# Fitting a helix and a strand to a hydrolase

A tyrosine sits on a strand of the target, its aromatic ring offering a broad surface for packing and its hydroxyl a partner for hydrogen bonds. It belongs to an AB hydrolase-1 domain-containing protein from the Terrabacteria group, which we approach with an 80-residue minibinder. Every structure and outcome here comes from computer prediction, with nothing measured at the bench.

Target sequence: MRTVISKDGTPIAFDQSGQGPALILVAGALCSRLSWSGPELAKLLAPYFTVYNYDRRGRGDSGDTRPYAVMREIEDIEVLIDEAGGSAYLYGHSSGLLLLLKQP

Starting binder: MLIAEVTFPNGEVFRYTADEIREMLKEPDLTPDERIILEALLLQMEKPNPGVEEYSLQANEDKKKGVVGTYHLRIFDPDN

Predicted structure:
Amino acid sequence: MRTVISKDGTPIAFDQSGQGPALILVAGALCSRLSWSGPELAKLLAPYFTVYNYDRRGRGDSGDTRPYAVMREIEDIEVLIDEAGGSAYLYGHSSGLLLLLKQP
Amino acid sequence: MLIAEVTFPNGEVFRYTADEIREMLKEPDLTPDERIILEALLLQMEKPNPGVEEYSLQANEDKKKGVVGTYHLRIFDPDN
């Protein structure tokens, strides 16, 4: 597990696995026992991509800085893209998709 | 039987079974987008309790290379 500091100072925790072009996985806001699992997908894609699987702010090992805003989460993704070398594929699930659609 | 529906960035819609996705994954020249989408779909379709859910679009944001298109992915069972 590694950490990067977002623009507002919030620590964002992530795991990195694999080799190849960068891929960032963005989890959905609602999790159930039946929800898609980022770690399983990262394992399948690790032979082809350098996969970054992170905790969105306020979850897991990431910091919890209020107030929450879509722009803050977009900044978190931007810092992860910079950590990945300046470009990445992005895969979003559910509300993670909404964050990706807000990217210009 | 579960069906994966893929809406491509140009708006075209294709539907596949899990068996068809497995055959496509054998192709030697899959693009990065195809690899991500097909592996993600197959993973969800093969879960013990996959559900009838809509799954994410992929947006590829690359400031140096421009924006890659967005896909919409859905898994459903037309018999339910």
């Amino acid at each position: 597990m590694r950490t990067v500091i977002s623009k507002d100072g919030t620590p964002i925790a992530f795991d990195q696995s694999g080799q190849g072009p960068a891929l960032i996985l963005v989890a959905g806001a609602l999790c159930s026992r039946l929800s898609w699992s980022g770690p399983e997908l990262a394992k399948l894609l690790a032979p082809y991509f350098t996969v970054y699987n992170y905790d969105r702010r306020g979850r897991g090992d990431s910091g919890d800085t209020r107030p929450y805003a879509v722009m803050r989460e977009i900044e978190d993704i931007e810092v992860l893209i910079d950590e990945a070398g300046g470009s990445a594929y992005l895969y979003g699930h559910s509300s993670g998709l909404l964050l990706l659609l807000k990217q210009p | 039987m579960l069906i994966a529906e893929v809406t491509f960035p140009n708006g075209e819609v294709f539907r596949y079974t899990a068996d068809e996705i497995r055959e496509m994954l054998k192709e030697p020249d899959l693009t990065p987008d195809e690899r991500i989408i097909l592996e993600a779909l197959l993973l969800q379709m093969e879960k013990p309790n996959p559900g009838v859910e809509e799954y994410s679009l992929q947006a590829n944001e690359d400031k140096k290379k421009g924006v890659v298109g967005t896909y919409h992915l859905r898994i459903f069972d037309p018999d339910n």

The binder's second helix lies against target Leu41, Leu45, Phe49, Tyr89 and Tyr91, while its third strand runs beside target Leu90 and His93. Each design is made from the best so far, the parent, and compared with it. Swapped residues always belong to the binder, and the residues they touch belong to the target.

## 1. Lys63Asn

Loop residue Lys63 only grazes target Pro104, so what happens if it becomes asparagine? The design ranks worse, and lysine stays. Asn63 brushes Ile81 and Gly86, and binder Asn60 gains contact with Ile81. Lysine's reach or charge may matter, but these contacts do not explain the loss.

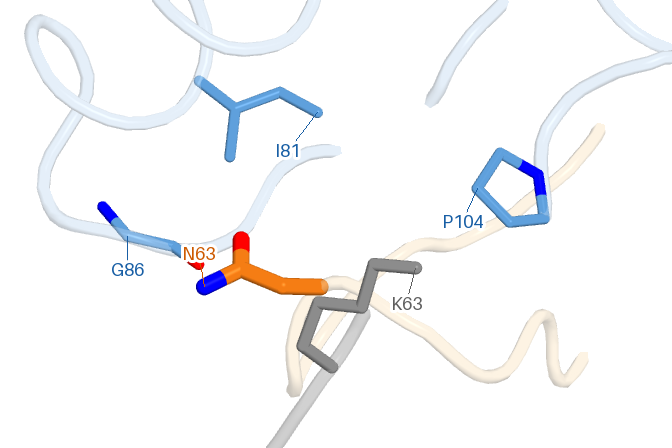
Lys63Asn, with the old side chain in gray, the new one in orange, and target Ile81, Gly86 and Pro104 in blue. Each close-up shows one of several predicted models, with close polar atoms joined by dashes; a bond that most other predictions lack is treated as absent in the text.

## 2. Asn60Leu

On the third strand, Asn60 makes faint contact with target Ala88, Tyr89 and Leu90. What does leucine do here? It is predicted to improve binding, and this design becomes the parent. Leu60 packs against Leu90 and forms a backbone hydrogen bond with Ala88, while binder Lys63 gains a salt bridge to target Asp82. The benefit may come from how the whole strand settles, more than from leucine's own packing.

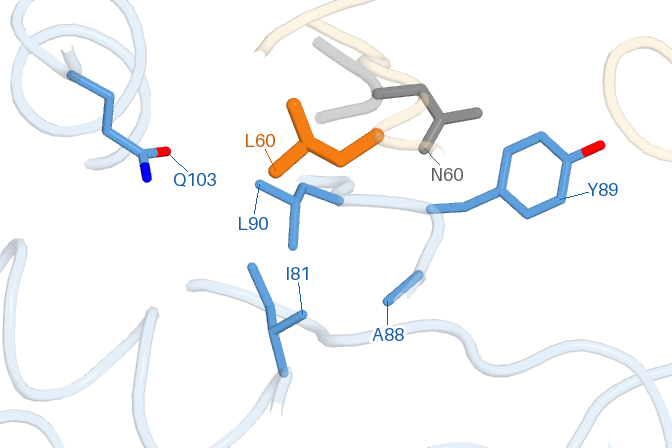
Asn60Leu beside target Ile81, Ala88, Tyr89, Leu90 and Gln103.

## 3. Ser56Leu

Ser56 pairs its backbone with target Gly92 and rests against Leu97. How does leucine fare at this point on the strand? It ranks far lower and is dropped. The variant cannot be placed confidently on the target, so there are no new contacts to read. A bulky side chain may crowd the paired strands.

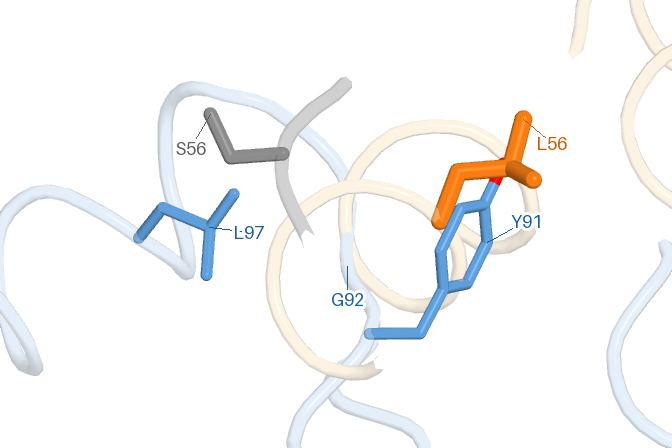
Ser56Leu laid onto the parent's pose, with target Tyr91, Gly92 and Leu97.

## 4. Glu61Asp

Strand residue Glu61 lightly touches target Gly86 and Ser87. What follows from keeping its charge but removing one carbon? The result is a far poorer predicted binder, and the parent stands. No reliable pose emerges. Aspartate's shorter reach or weaker preference for strands could be responsible, though the old contacts give little warning.

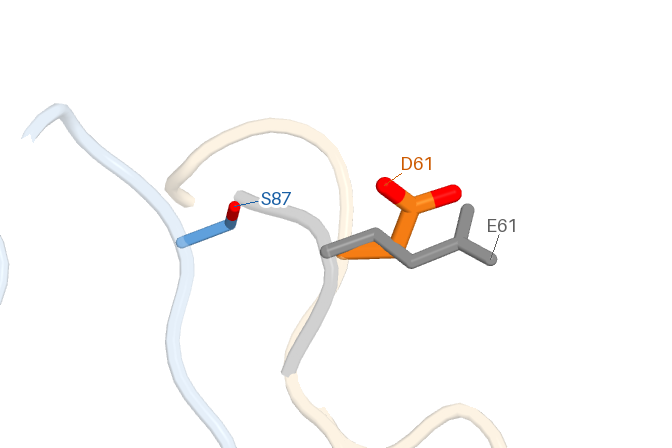
Glu61Asp next to target Ser87.

## 5. Glu39Asp

What does the same shortening do in the helix, where Glu39 lies against target Leu45? The ranking hardly moves, and glutamate is kept. Asp39 still reaches Leu45, which suggests that the extra carbon adds little.

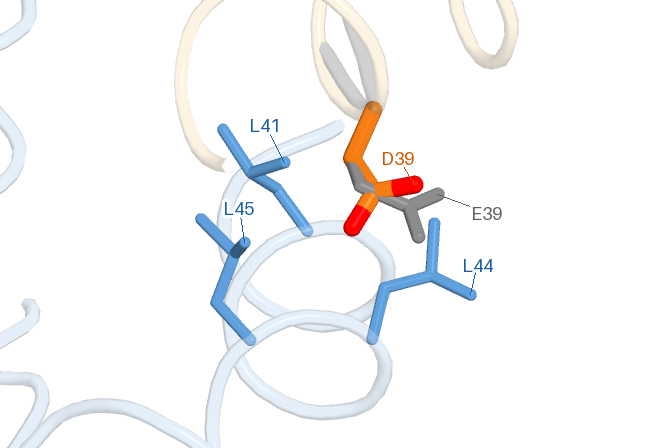
Glu39Asp with target Leu41, Leu44 and Leu45.

## 6. Ala40Arg/Ser56Glu

Helix residue Ala40 nestles against target Leu41 and Tyr91, while Ser56 meets Gly92 and Leu97. What if both become long and charged? The pair is predicted to impair binding severely and is discarded. The model finds no trustworthy arrangement of the complex. Crowding or burial of charge is plausible, but we cannot assign the loss to either swap.

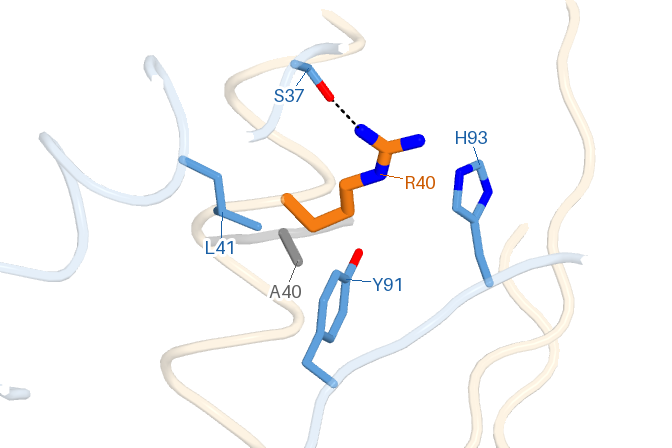
Ala40Arg among target Ser37, Leu41, Tyr91 and His93.

## 7. Gln58Leu/Glu61Gln

Gln58 pairs its backbone with target Leu90 and touches Leu100, and Glu61 skims Gly86 and Ser87. What comes of making the first hydrophobic and the second neutral? This design ranks far higher, and both swaps pass into the new parent.

Leu58 packs against Tyr89 and Tyr91. Gln61 contacts Ile81, Leu90 and Gln103 and pairs its backbone with Ala88. Binder Tyr55 also takes over from binder Glu54 as the backbone partner of target Ser94. The strand appears to have slipped by one residue into a better fit, though this design cannot tell us which swap is responsible.

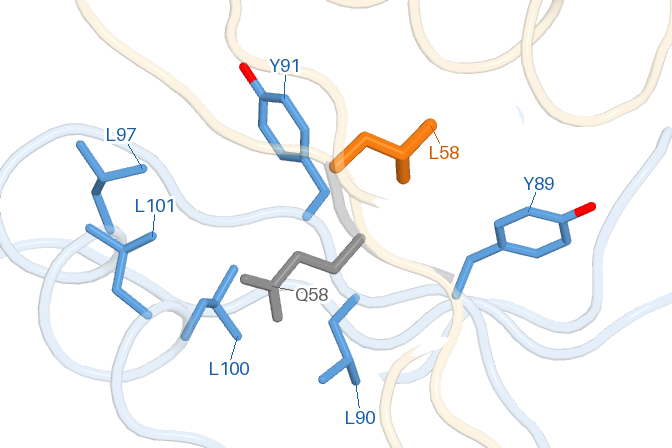
Gln58Leu with target Tyr89, Leu90, Tyr91, Leu97, Leu100 and Leu101.

## 8. Arg35Met

Arg35, in the helix, leans on target Tyr48 and Phe49. How does uncharged methionine compare? The swap is predicted to be harmless, but brings no gain and is not kept. Met35 touches the same two rings, so the position probably offers packing more than charge.

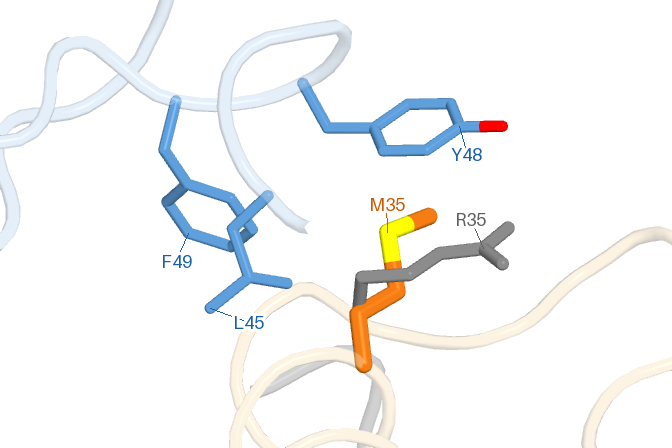
Arg35Met near target Leu45, Tyr48 and Phe49.

## 9. Leu58Ile

Leu58 spans target Tyr89 and Tyr91, so what happens with its isomer, isoleucine? The design ranks far worse, and leucine remains. Ile58 keeps only Tyr91, and binder Asp33 loses its hydrogen bond and packing with Tyr89. Branching next to the backbone may fit poorly against these rings.

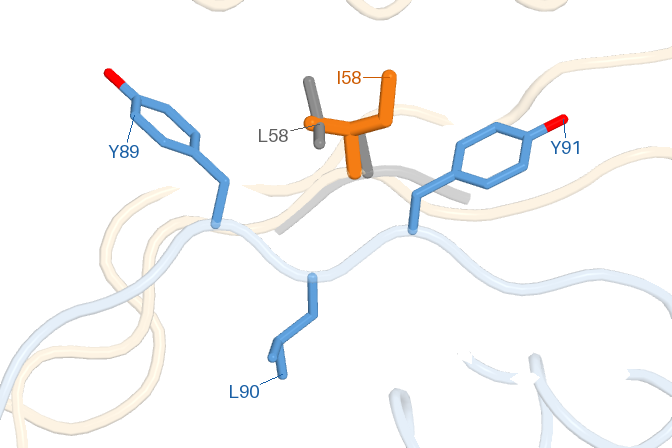
Leu58Ile against target Tyr89, Leu90 and Tyr91.

## 10. Leu58Gln/Leu60Pro

In the parent, Leu58 covers the two tyrosines and Leu60 meets target Ala88 and Tyr89. What if glutamine returns to the first position and proline enters the second? The design ranks about level with the parent, which stays.

Pro60 keeps leucine's partners, Gln58 returns to Leu90 and Leu100, and binder Glu54 again pairs with target Ser94. The earlier alignment seems to return at little cost. This hints that binder Gln61 matters in design 7, although the proline prevents a clean comparison.

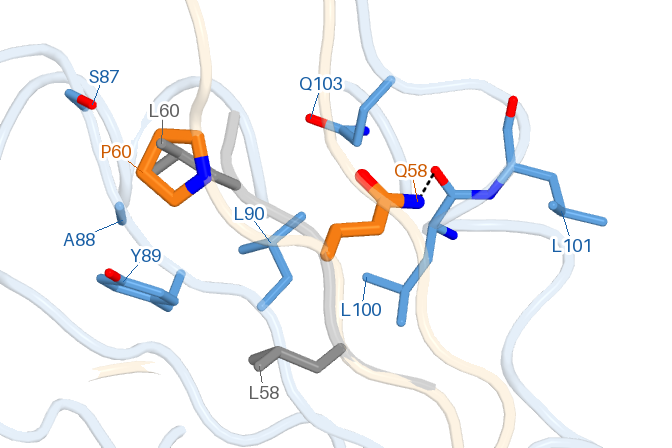
Leu58Gln/Leu60Pro with target Ser87, Ala88, Tyr89, Leu90, Leu100, Leu101 and Gln103.

## 11. Leu43Ala

Helix residue Leu43 sits against target Glu40, Leu41 and Leu44. What does trimming it to alanine do? It is predicted to be harmful, so the parent is unchanged. Ala43 scarcely reaches Glu40 and Leu44, and binder Ile36 loses contact with target Leu45. Leucine's bulk probably helps seat the helix.

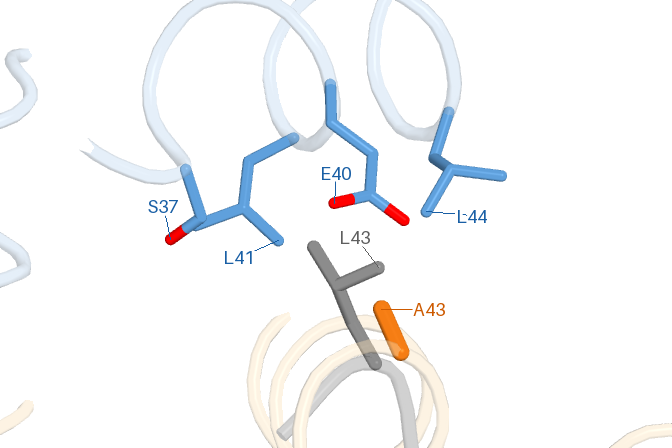
Leu43Ala facing target Ser37, Glu40, Leu41 and Leu44.

## 12. Gln44Leu/Leu60Trp

Gln44, in the helix, hydrogen-bonds to target Ser37, and Leu60 touches Ala88 and Tyr89. How does more hydrophobic surface at both positions play out? Predicted binding is much the same, and neither swap is retained. Leu44 trades the hydrogen bond for packing on His93, while Trp60 adds contact with Ser87. Each swap may be neutral, or their effects may cancel.

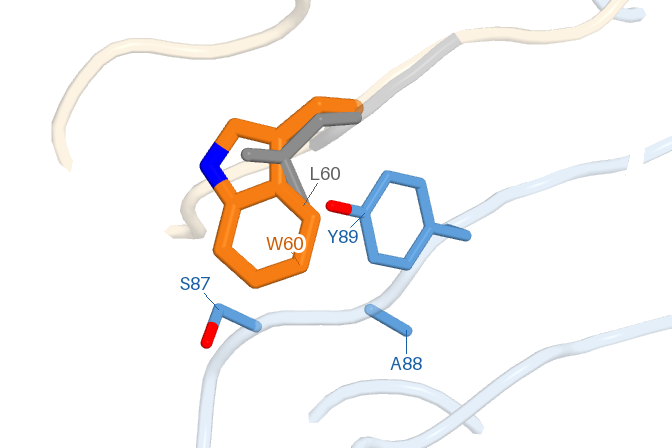
Leu60Trp beside target Ser87, Ala88 and Tyr89.

## 13. Glu39Asp

Glu39 still rests on target Leu45, but how does aspartate fare in the present parent? Again it ranks about the same and is left behind. Asp39 holds on to Leu45, and the packing lost elsewhere, including that of binder Asp33 on target Tyr89, appears to cost little.

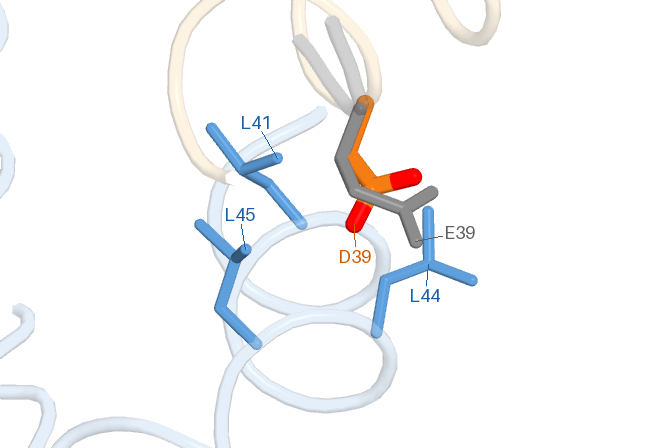
Glu39Asp alongside target Leu41, Leu44 and Leu45.

## 14. Leu60Lys

What if Leu60, lying on target Ala88 and Tyr89, becomes a positively charged lysine? The swap is predicted to be neutral, and leucine carries on. Lys60 still packs against Tyr89, perhaps through the hydrocarbon part of its side chain. In this parent, the position seems to accept very different chemistry.

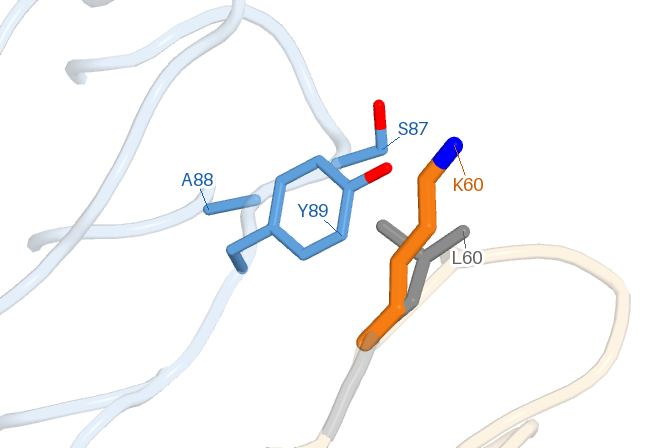
Leu60Lys with target Ser87, Ala88 and Tyr89.

## 15. Leu57Gln

Strand residue Leu57 pairs its backbone with target Gly92 and sits among Leu97, Leu100 and Leu101. How does polar glutamine do in that company? It ranks roughly equal to the parent and is not adopted. Gln57 gives up Leu101 but preserves the other two leucine contacts and the backbone bond, which may be enough.

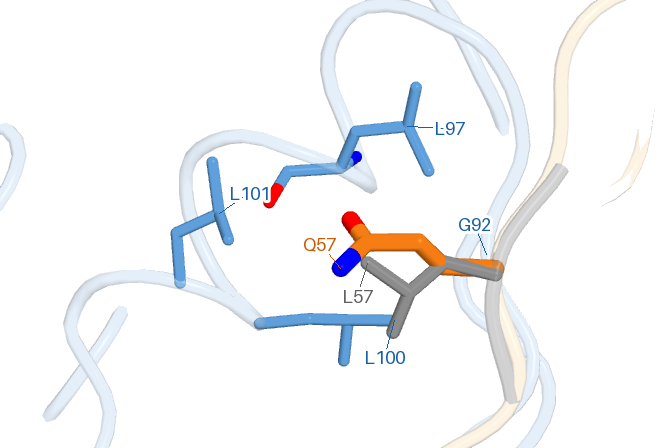
Leu57Gln among target Gly92, Leu97, Leu100 and Leu101.

## 16. Glu54Met

Early in the strand, Glu54 hydrogen-bonds to target His93. What happens with methionine in its place? The ranking is essentially unchanged, as is the parent. Met54 finds no consistent partner, suggesting that the bond is dispensable or that gains elsewhere, such as binder Gln44 touching His93, offset it.

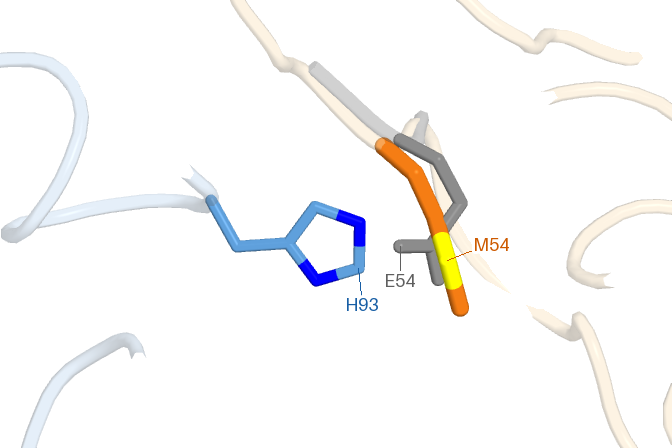
Glu54Met near target His93.

## 17. Ala59Gln

Ala59 meets the target through a backbone hydrogen bond with Leu90. What does a longer, polar side chain change? The design is a better predicted binder and becomes the parent. Gln59 keeps the strand pairing, packs against Leu100, and hydrogen-bonds to both Gln103 and the backbone of Leu100. It likely helps by reaching the end of a target helix that alanine cannot.

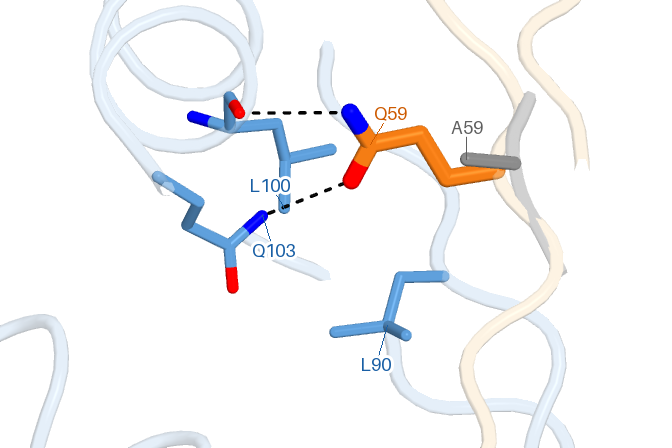
Ala59Gln with target Leu90, Leu100 and Gln103.

## 18. Val67His

Val67, on the binder's fourth strand, just brushes target Gln103 and Pro104. How does histidine compare? It ranks lower, so valine stays. His67 hydrogen-bonds to the backbone of Pro104, but binder Gln59 loses its hold on Leu100 and its bond to Gln103. The new interaction seems to displace more useful ones.

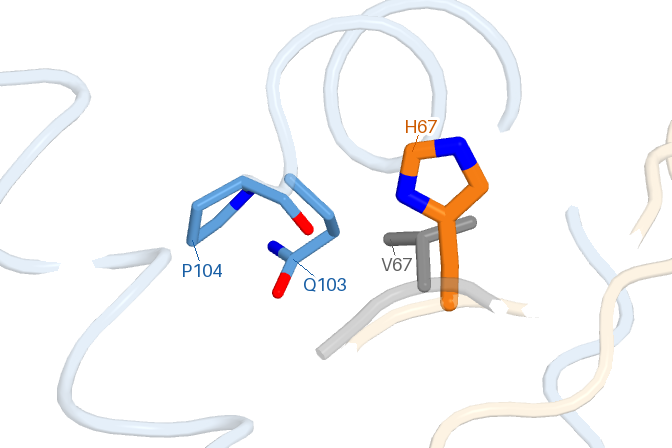
Val67His next to target Gln103 and Pro104.

## 19. Leu43Ala

With binder Gln59 in place, what happens when Leu43, still against target Glu40, Leu41 and Leu44, shrinks to alanine? Once more the swap is predicted to impair binding and is set aside. Ala43 only grazes Leu44, and binder Ile36 again loses target Leu45. The strand's added contacts apparently do not replace this helix packing.

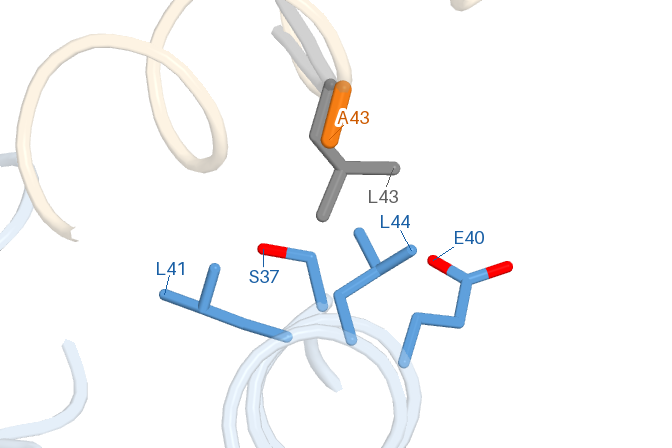
Leu43Ala with target Ser37, Glu40, Leu41 and Leu44.

## What this target wants

The best overall is design 17, carrying Gln58Leu/Ala59Gln/Asn60Leu/Glu61Gln. It ranks far better than the starting binder, and its interface is predicted with confidence.

Final binder: MLIAEVTFPNGEVFRYTADEIREMLKEPDLTPDERIILEALLLQMEKPNPGVEEYSLLQLQDKKKGVVGTYHLRIFDPDN

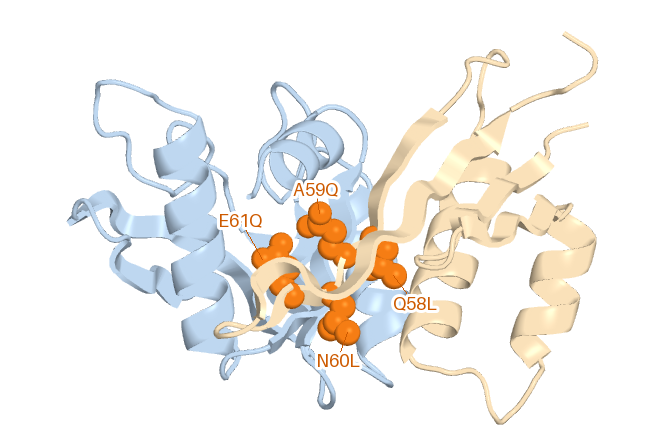
The final complex, with the target in pale blue, the binder in pale orange, and side chains that differ from the start as orange spheres.

The predictions favor a binder strand, running from Tyr55 toward Lys63, whose backbone pairs with the target from Ser94 back to Gly86. Glutamines at binder positions 59 and 61 supply reach and neutral hydrogen bonding toward target Gln103, though only Gln59 is tested alone. Leu58 fits against target Tyr89 and Tyr91, and Lys63 forms a salt bridge with target Asp82. Leucine is preferred to the original asparagine at position 60, yet in later parents that position, like 54 and 57, tolerates other chemistry.

On the binder's helix, the predictions favor hydrophobic bulk at position 43 against target Leu41 and Leu44. Binder Pro32, Ile36 and Ala40 complete the nonpolar face, although none is tested on its own. Positions 35 and 39 accept substitutes that preserve their packing.

The predictions argue against enlarging binder Ser56, putting isoleucine at 58, shortening 61 to aspartate, trimming Leu43 or replacing Lys63 with asparagine. They also disfavor histidine at 67, where a new hydrogen bond comes with the loss of those made by the side chain of binder Gln59.